Minibinder design against a 3-oxoacyl-[acyl-carrier-protein] reductase

An exposed beta strand poses two chemical problems at once: its backbone needs hydrogen-bond partners, and the largely nonpolar side chains around it need cover. This site, on a 3-oxoacyl-[acyl-carrier-protein] reductase from the Terrabacteria group, offered such a strand with helices on either side. All structures and outcomes here were computed, and none was tested experimentally.

Target sequence: MRKQEYGKIVNISSTSSWGNMGQANYSAAKTGVIGLTRTLAKENGAKNITVNAIAPGQIDTDMTRNIPENIKMMGIMLTPAGRMGNPSEVASVVSFLASDDSSFVNGECISVSGGFLMP

Starting 92-residue binder: MSDDDLVLPTVIIIPGDKKAVEKFVKSAFELLKDGDDYKKLRIRPTENPEGRYMVMIKIPRDGLDPKEILELLKKLLKAFLKVIKRAKKKSD

In the starting model, the binder's first strand paired with target residues K8 to I12. Its first helix lay near target I59, T61 and P87, while its third helix crossed target V33, L36, L40 and I49. Each design mutated the binder that was the current lead and was compared with it.

The first design, R52Y with L81W, was less likely to bind, by the model. R52 had formed a salt bridge with target D100, and L81 had grazed target N44. Tyrosine removes the charge and tryptophan adds bulk, but the complex could not be placed reliably, so neither could be singled out.

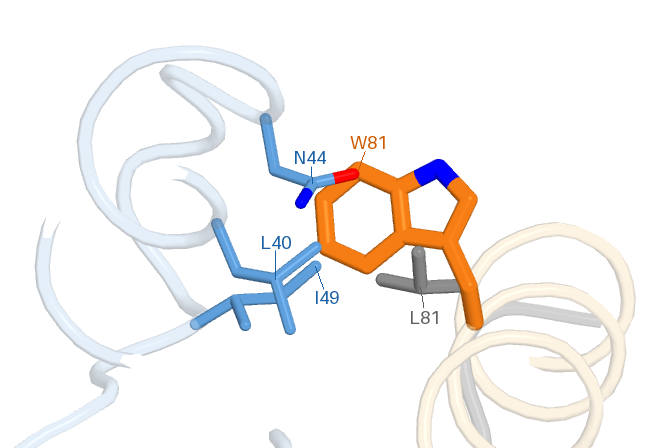
L81W laid onto the earlier pose near target L40, N44 and I49, with the old side chain gray, the new one orange and target residues blue. Each close-up shows one of several predicted models, with close polar atoms joined by dashes; the text goes by what most predictions agree on, which may be fewer bonds.

I14V with E50M left predicted binding about the same. I14 had paired with the backbone of target K8 and rested against K8 and A98, whereas E50 had no consistent partner. Valine keeps a branched side chain suited to a strand, although an uncertain pose left its contacts unknown.

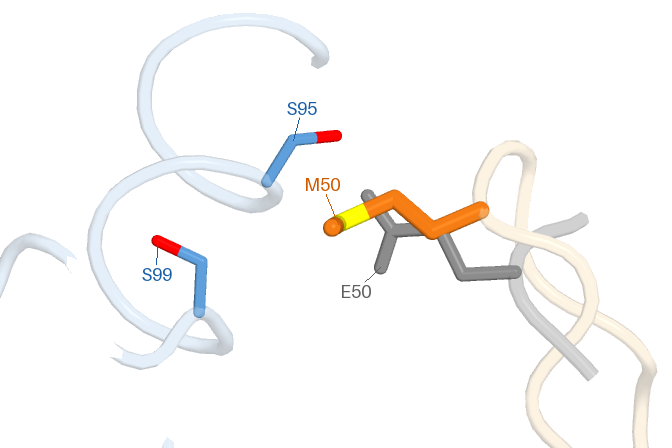
E50M near target S95 and S99.

The pair T10L and F80D was computed to be unfavorable. T10 had paired with target I12, and F80 had covered target G7 and I9. A carboxylate would suit that nonpolar patch poorly, but this is an inference, since the model settled on no dependable arrangement.

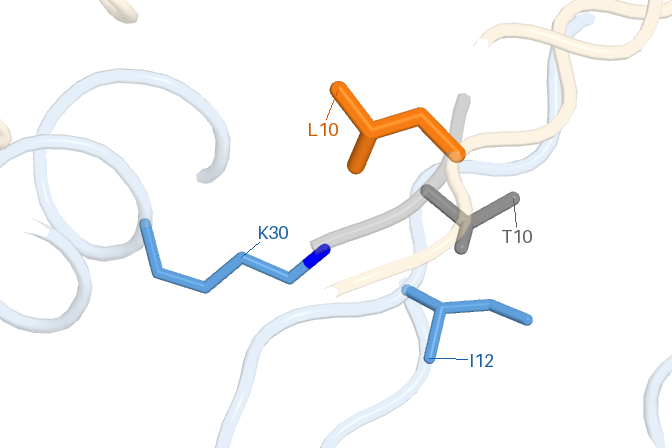
T10L laid onto the earlier pose near target I12 and K30.

L6H and I59F together made little predicted difference. The binder shifted, and H6 only brushed target M63 where leucine had nestled among target P87, V90 and A91. Binder position 59 had no lasting contact before or after. The lost contacts did not explain the unchanged outcome.

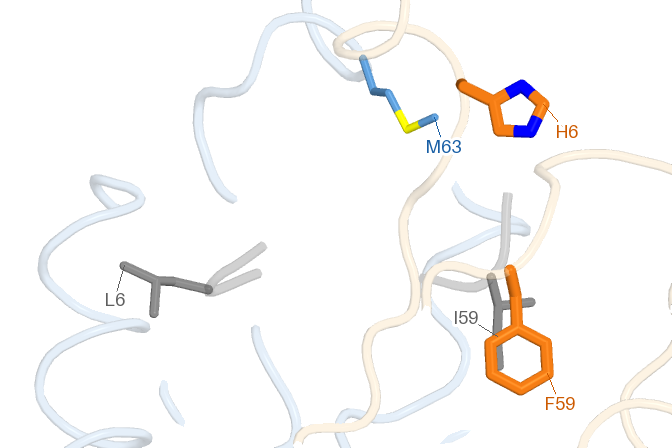
L6H and I59F with target M63, the old binder laid onto the new pose.

With V11W and I14E, the binder was predicted to bind more weakly. V11 had lightly touched target I9, V10 and N11, and I14 had lain against target K8 and A98. A large ring or a new charge could have disturbed the strand pairing, though the pose was too uncertain to tell.

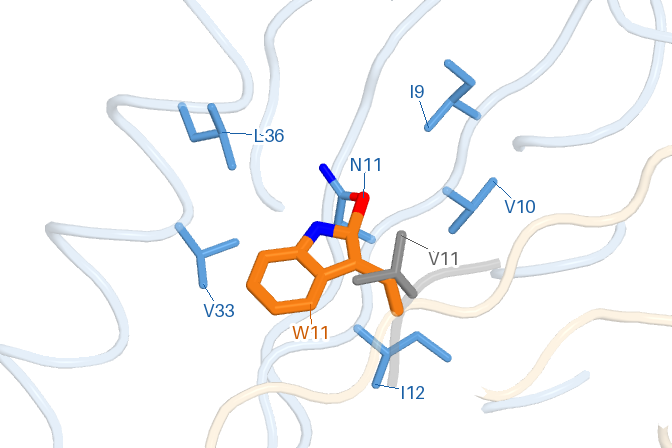
V11W near target I9, V10, N11, I12, V33 and L36.

D17L was computed to be about neutral. The loop aspartate had only skimmed target R2, and leucine found no regular partner, suggesting that this position contributed little. The starting binder remained the current lead.

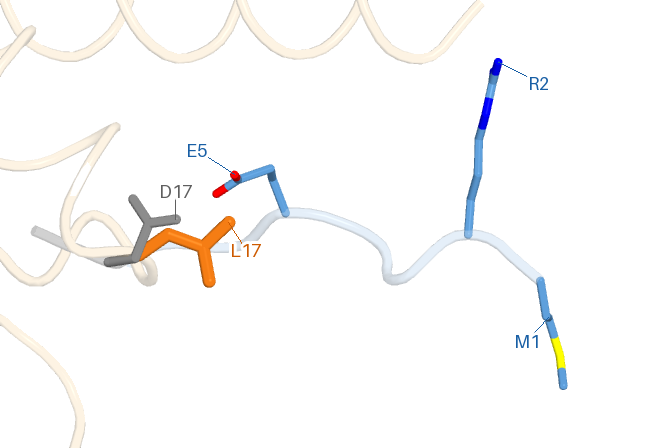
D17L near target M1, R2 and E5.

The design with L77N and L81I was far more likely to bind, by the model, and became the current lead. L77 had contacted target L40; asparagine kept that contact, reached target I9 and hydrogen-bonded to target N11. I81 fitted among target I9, L40, N44 and I49, where leucine had merely grazed N44. The binder also moved and its strand slipped register, with V11 and I13 now pairing with target V10 and K8. Matching a polar group within a greasy surface while filling the space beside it plausibly helped, but the two mutations were not separated.

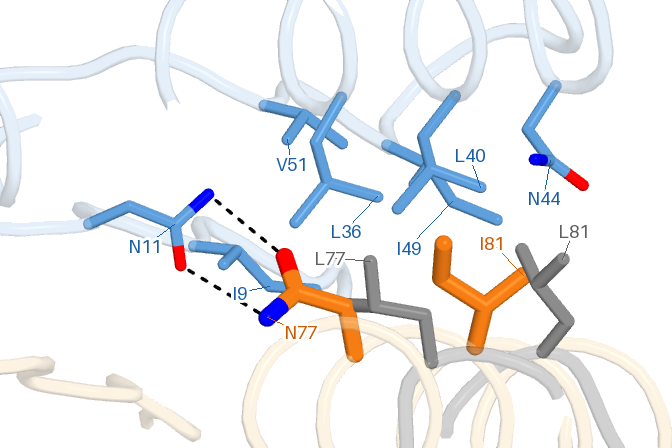
L77N and L81I among target I9, N11, L36, L40, N44, I49 and V51.

I14V alone produced no clear change in predicted binding and was not kept. In the shifted pose, I14 had no stable contact and valine only just reached target K8, so removing a carbon probably mattered little.

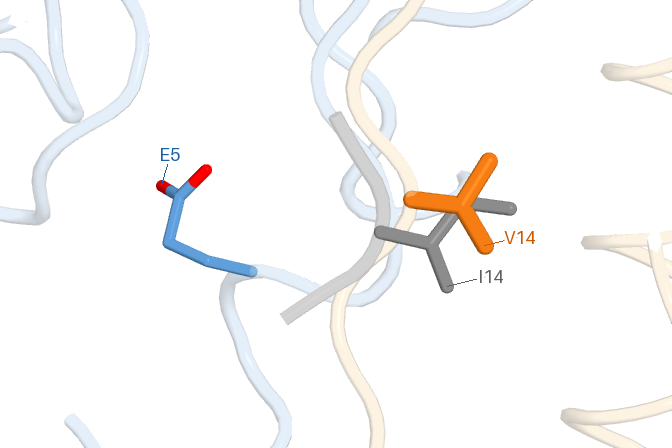
I14V near target E5.

L73M was predicted to bind more tightly and was carried forward. Leucine had contacted target N11 and L36, and the longer, more flexible methionine added target V33. The strand also returned toward its original register: binder T10 paired with target I12 again, and binder V7 gained a backbone hydrogen bond to target T15. The benefit may have come from both the local fit and this rearrangement.

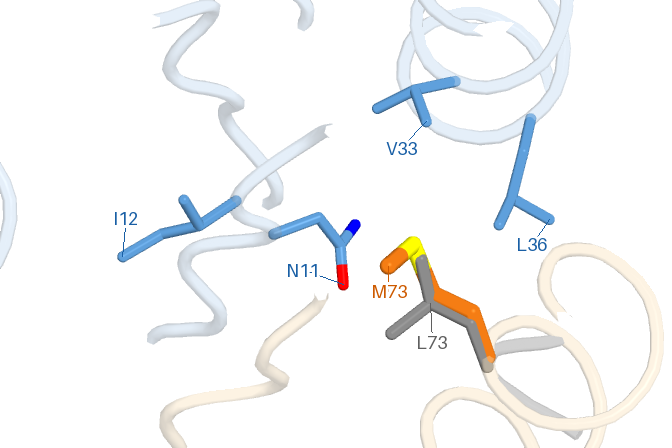
L73M beside target N11, I12, V33 and L36.

K85E left the binder about as likely to bind, by the model, and was set aside. Lysine had lightly contacted target N44 and K47, while glutamate formed a salt bridge with K47. Such a bridge at the rim may barely repay the cost of taking both charges away from water.

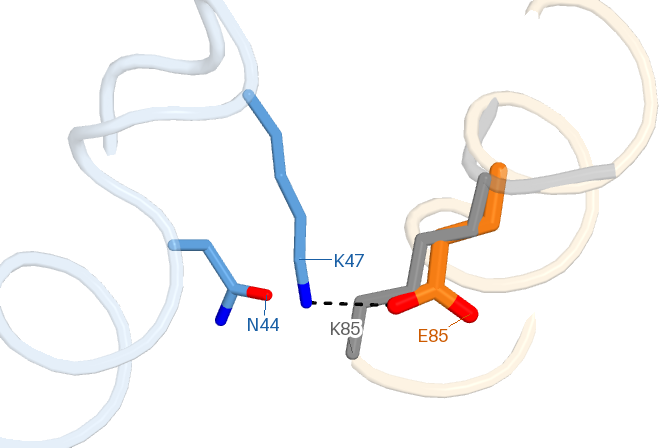
K85E beside target N44 and K47.

Combining I14V with G16P was computed to be favorable, giving a new current lead. Valine preserved isoleucine's backbone bond to target K8 and its contacts with K8 and A98. Proline exchanged glycine's backbone hydrogen bond to target Y6 for contact with that residue through packing, and may have stiffened the loop. The earlier neutral results with I14V pointed toward proline, although G16P was never tried alone.

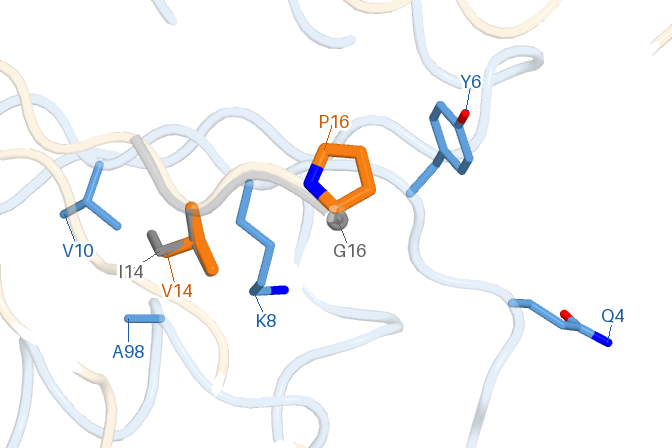
I14V and G16P near target Q4, Y6, K8, V10 and A98.

Weaker binding was predicted for T10L with F80H. L10 kept the backbone bond to target I12 but lost threonine's packing there. H80 still met target I9 but, unlike phenylalanine, missed G7. The pose shifted, and binder D3 and L6 lost target P87. Leucine favors strands less than threonine does, and histidine is more polar than phenylalanine, so either could have contributed.

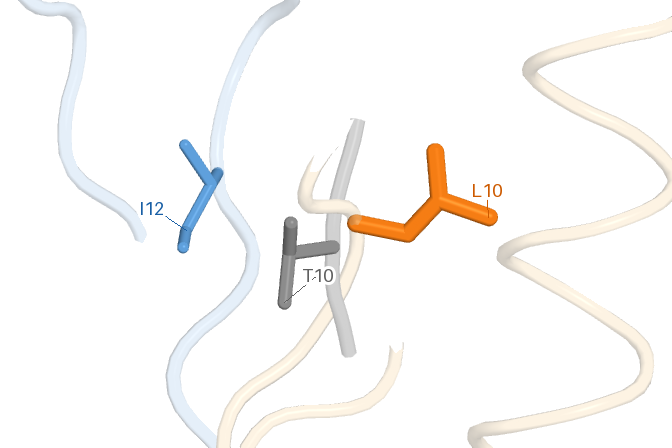
T10L beside target I12.

L6I with I84E made the binder less likely to bind, by the model. Position 6 traded target A91 for I59 while retaining P87 and V90. I84 had spanned target Y6 and I49; glutamate held only I49, and binder I81 lost its own contact with that residue. A charge beside this nonpolar patch was a plausible cause, though the altered branching at position 6 could not be excluded.

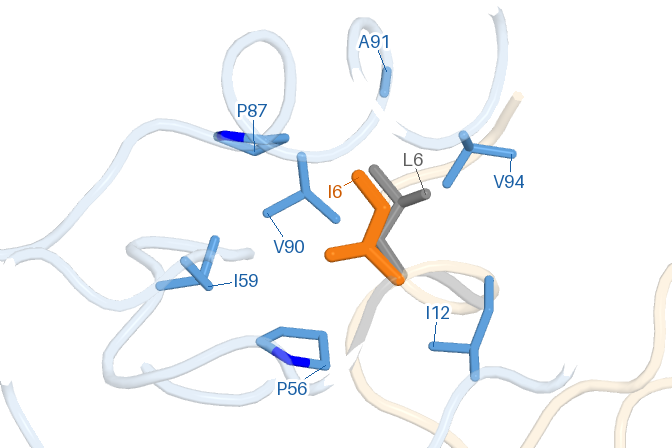
L6I among target I12, P56, I59, P87, V90, A91 and V94.

F80R and K85Y were computed to be strongly unfavorable as a pair. Arginine stayed against target I9 but gave up G7, while tyrosine stayed against target K47 but lost the hydrogen bond that K85 made to target N44 in the current lead. Since position 85 had tolerated glutamate, suspicion fell more on the charge at position 80, without proving it responsible.

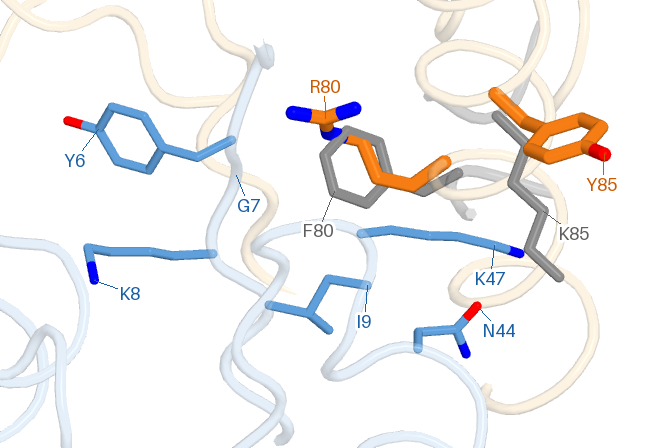
F80R and K85Y near target Y6, G7, K8, I9, N44 and K47.

Predicted binding held roughly steady with I12L and R61S, which were not adopted. Leucine retained the backbone bond and packing with target V10 but lost isoleucine's contacts with target I12 and V94. Serine dropped arginine's faint contact with target M63. Those side-chain contacts appeared dispensable while the strand stayed paired.

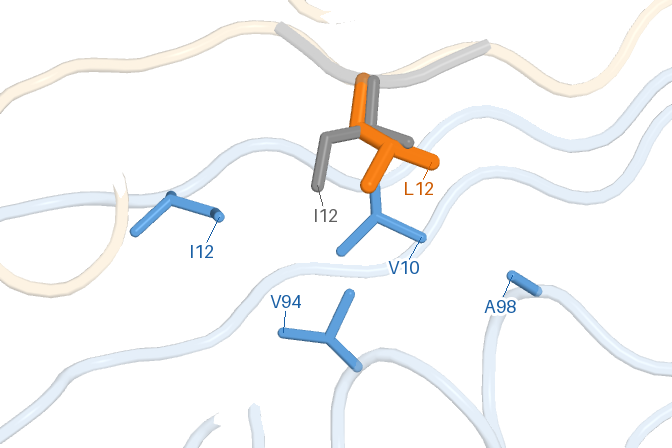
I12L near target V10, I12, V94 and A98.

I12L with P16K was predicted to bind more weakly. Leucine behaved as before, but lysine abandoned proline's contact with target Y6 and sat near the like charge of target R2. Binder M73 also lost target N11 and L36. Because I12L had just been tolerated, P16K was the likelier cause, perhaps through repulsion and a looser loop.

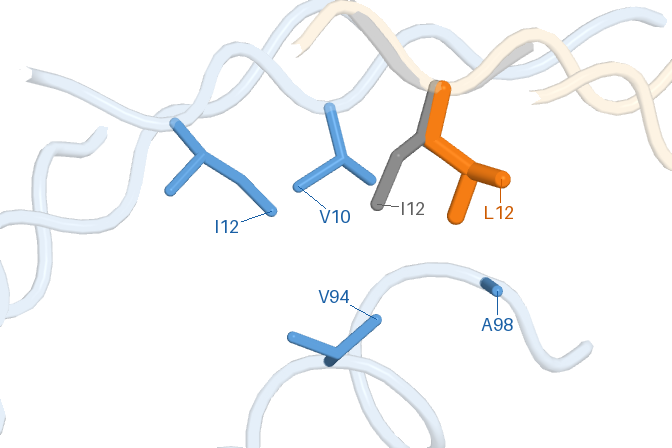
I12L with target V10, I12, V94 and A98 around it.

For N77K with A87S, the model made binding far less likely. Lysine kept target L40 but lost asparagine's contact with target I9 and its hydrogen bond to N11. Nearby, binder M73 lost target N11 and V33, and binder I81 lost target I9. Position 87 had no persistent contact in either form, which suggested that the long, charged lysine had unsettled the helix interface.

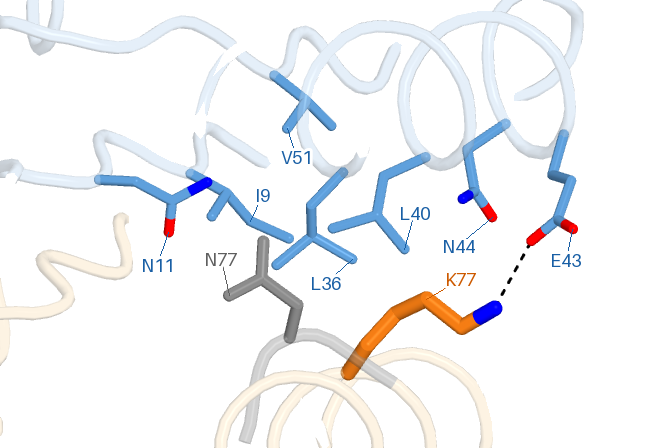
N77K among target I9, N11, L36, L40, E43, N44 and V51.

The best design overall carried I14V, G16P, L73M, L77N and L81I. It was predicted to bind far more tightly than the starting binder, with a confidently modelled interface.

Final sequence: MSDDDLVLPTVIIVPPDKKAVEKFVKSAFELLKDGDDYKKLRIRPTENPEGRYMVMIKIPRDGLDPKEILELMKKLNKAFIKVIKRAKKKSD

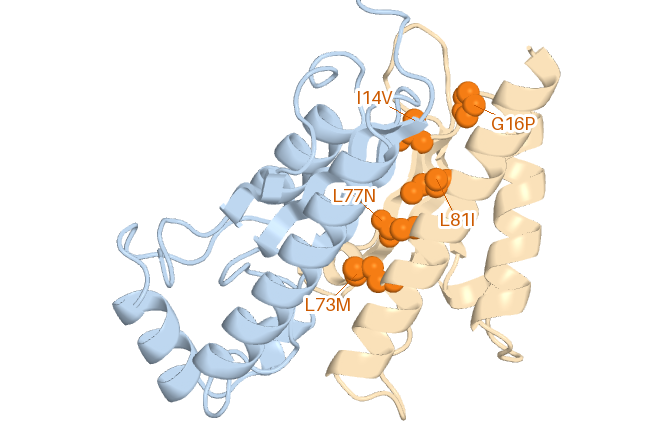
The final complex, with the target pale blue, the binder pale orange and the side chains that differ from the start as orange spheres.

For this target, the predictions favored a paired strand with a closely fitted helix beside it. Binder T10, I12 and V14 supplied backbone bonds to target I12, V10 and K8, with leucine tolerated at position 12 and isoleucine or valine at 14. Proline at 16 suited target Y6. Along the helix, the preferred set was a flexible nonpolar M73 against target V33 and L36, a small neutral amide at 77 for target N11, and a branched I81 among target I9, L40 and I49. F80 covered target G7 and I9, and I84 covered target Y6 and I49. Elsewhere, the final model retained L6 against target P87, V90 and A91, and the R52 salt bridge to target D100, though neither was tested alone.

The predictions argued against charge at binder positions 16, 77, 80 and 84, histidine at 80, and tryptophan at 11 or 81, with the caution that each arrived alongside another mutation. A salt bridge at rim position 85 and a leucine at loop position 17 brought no clear computed gain.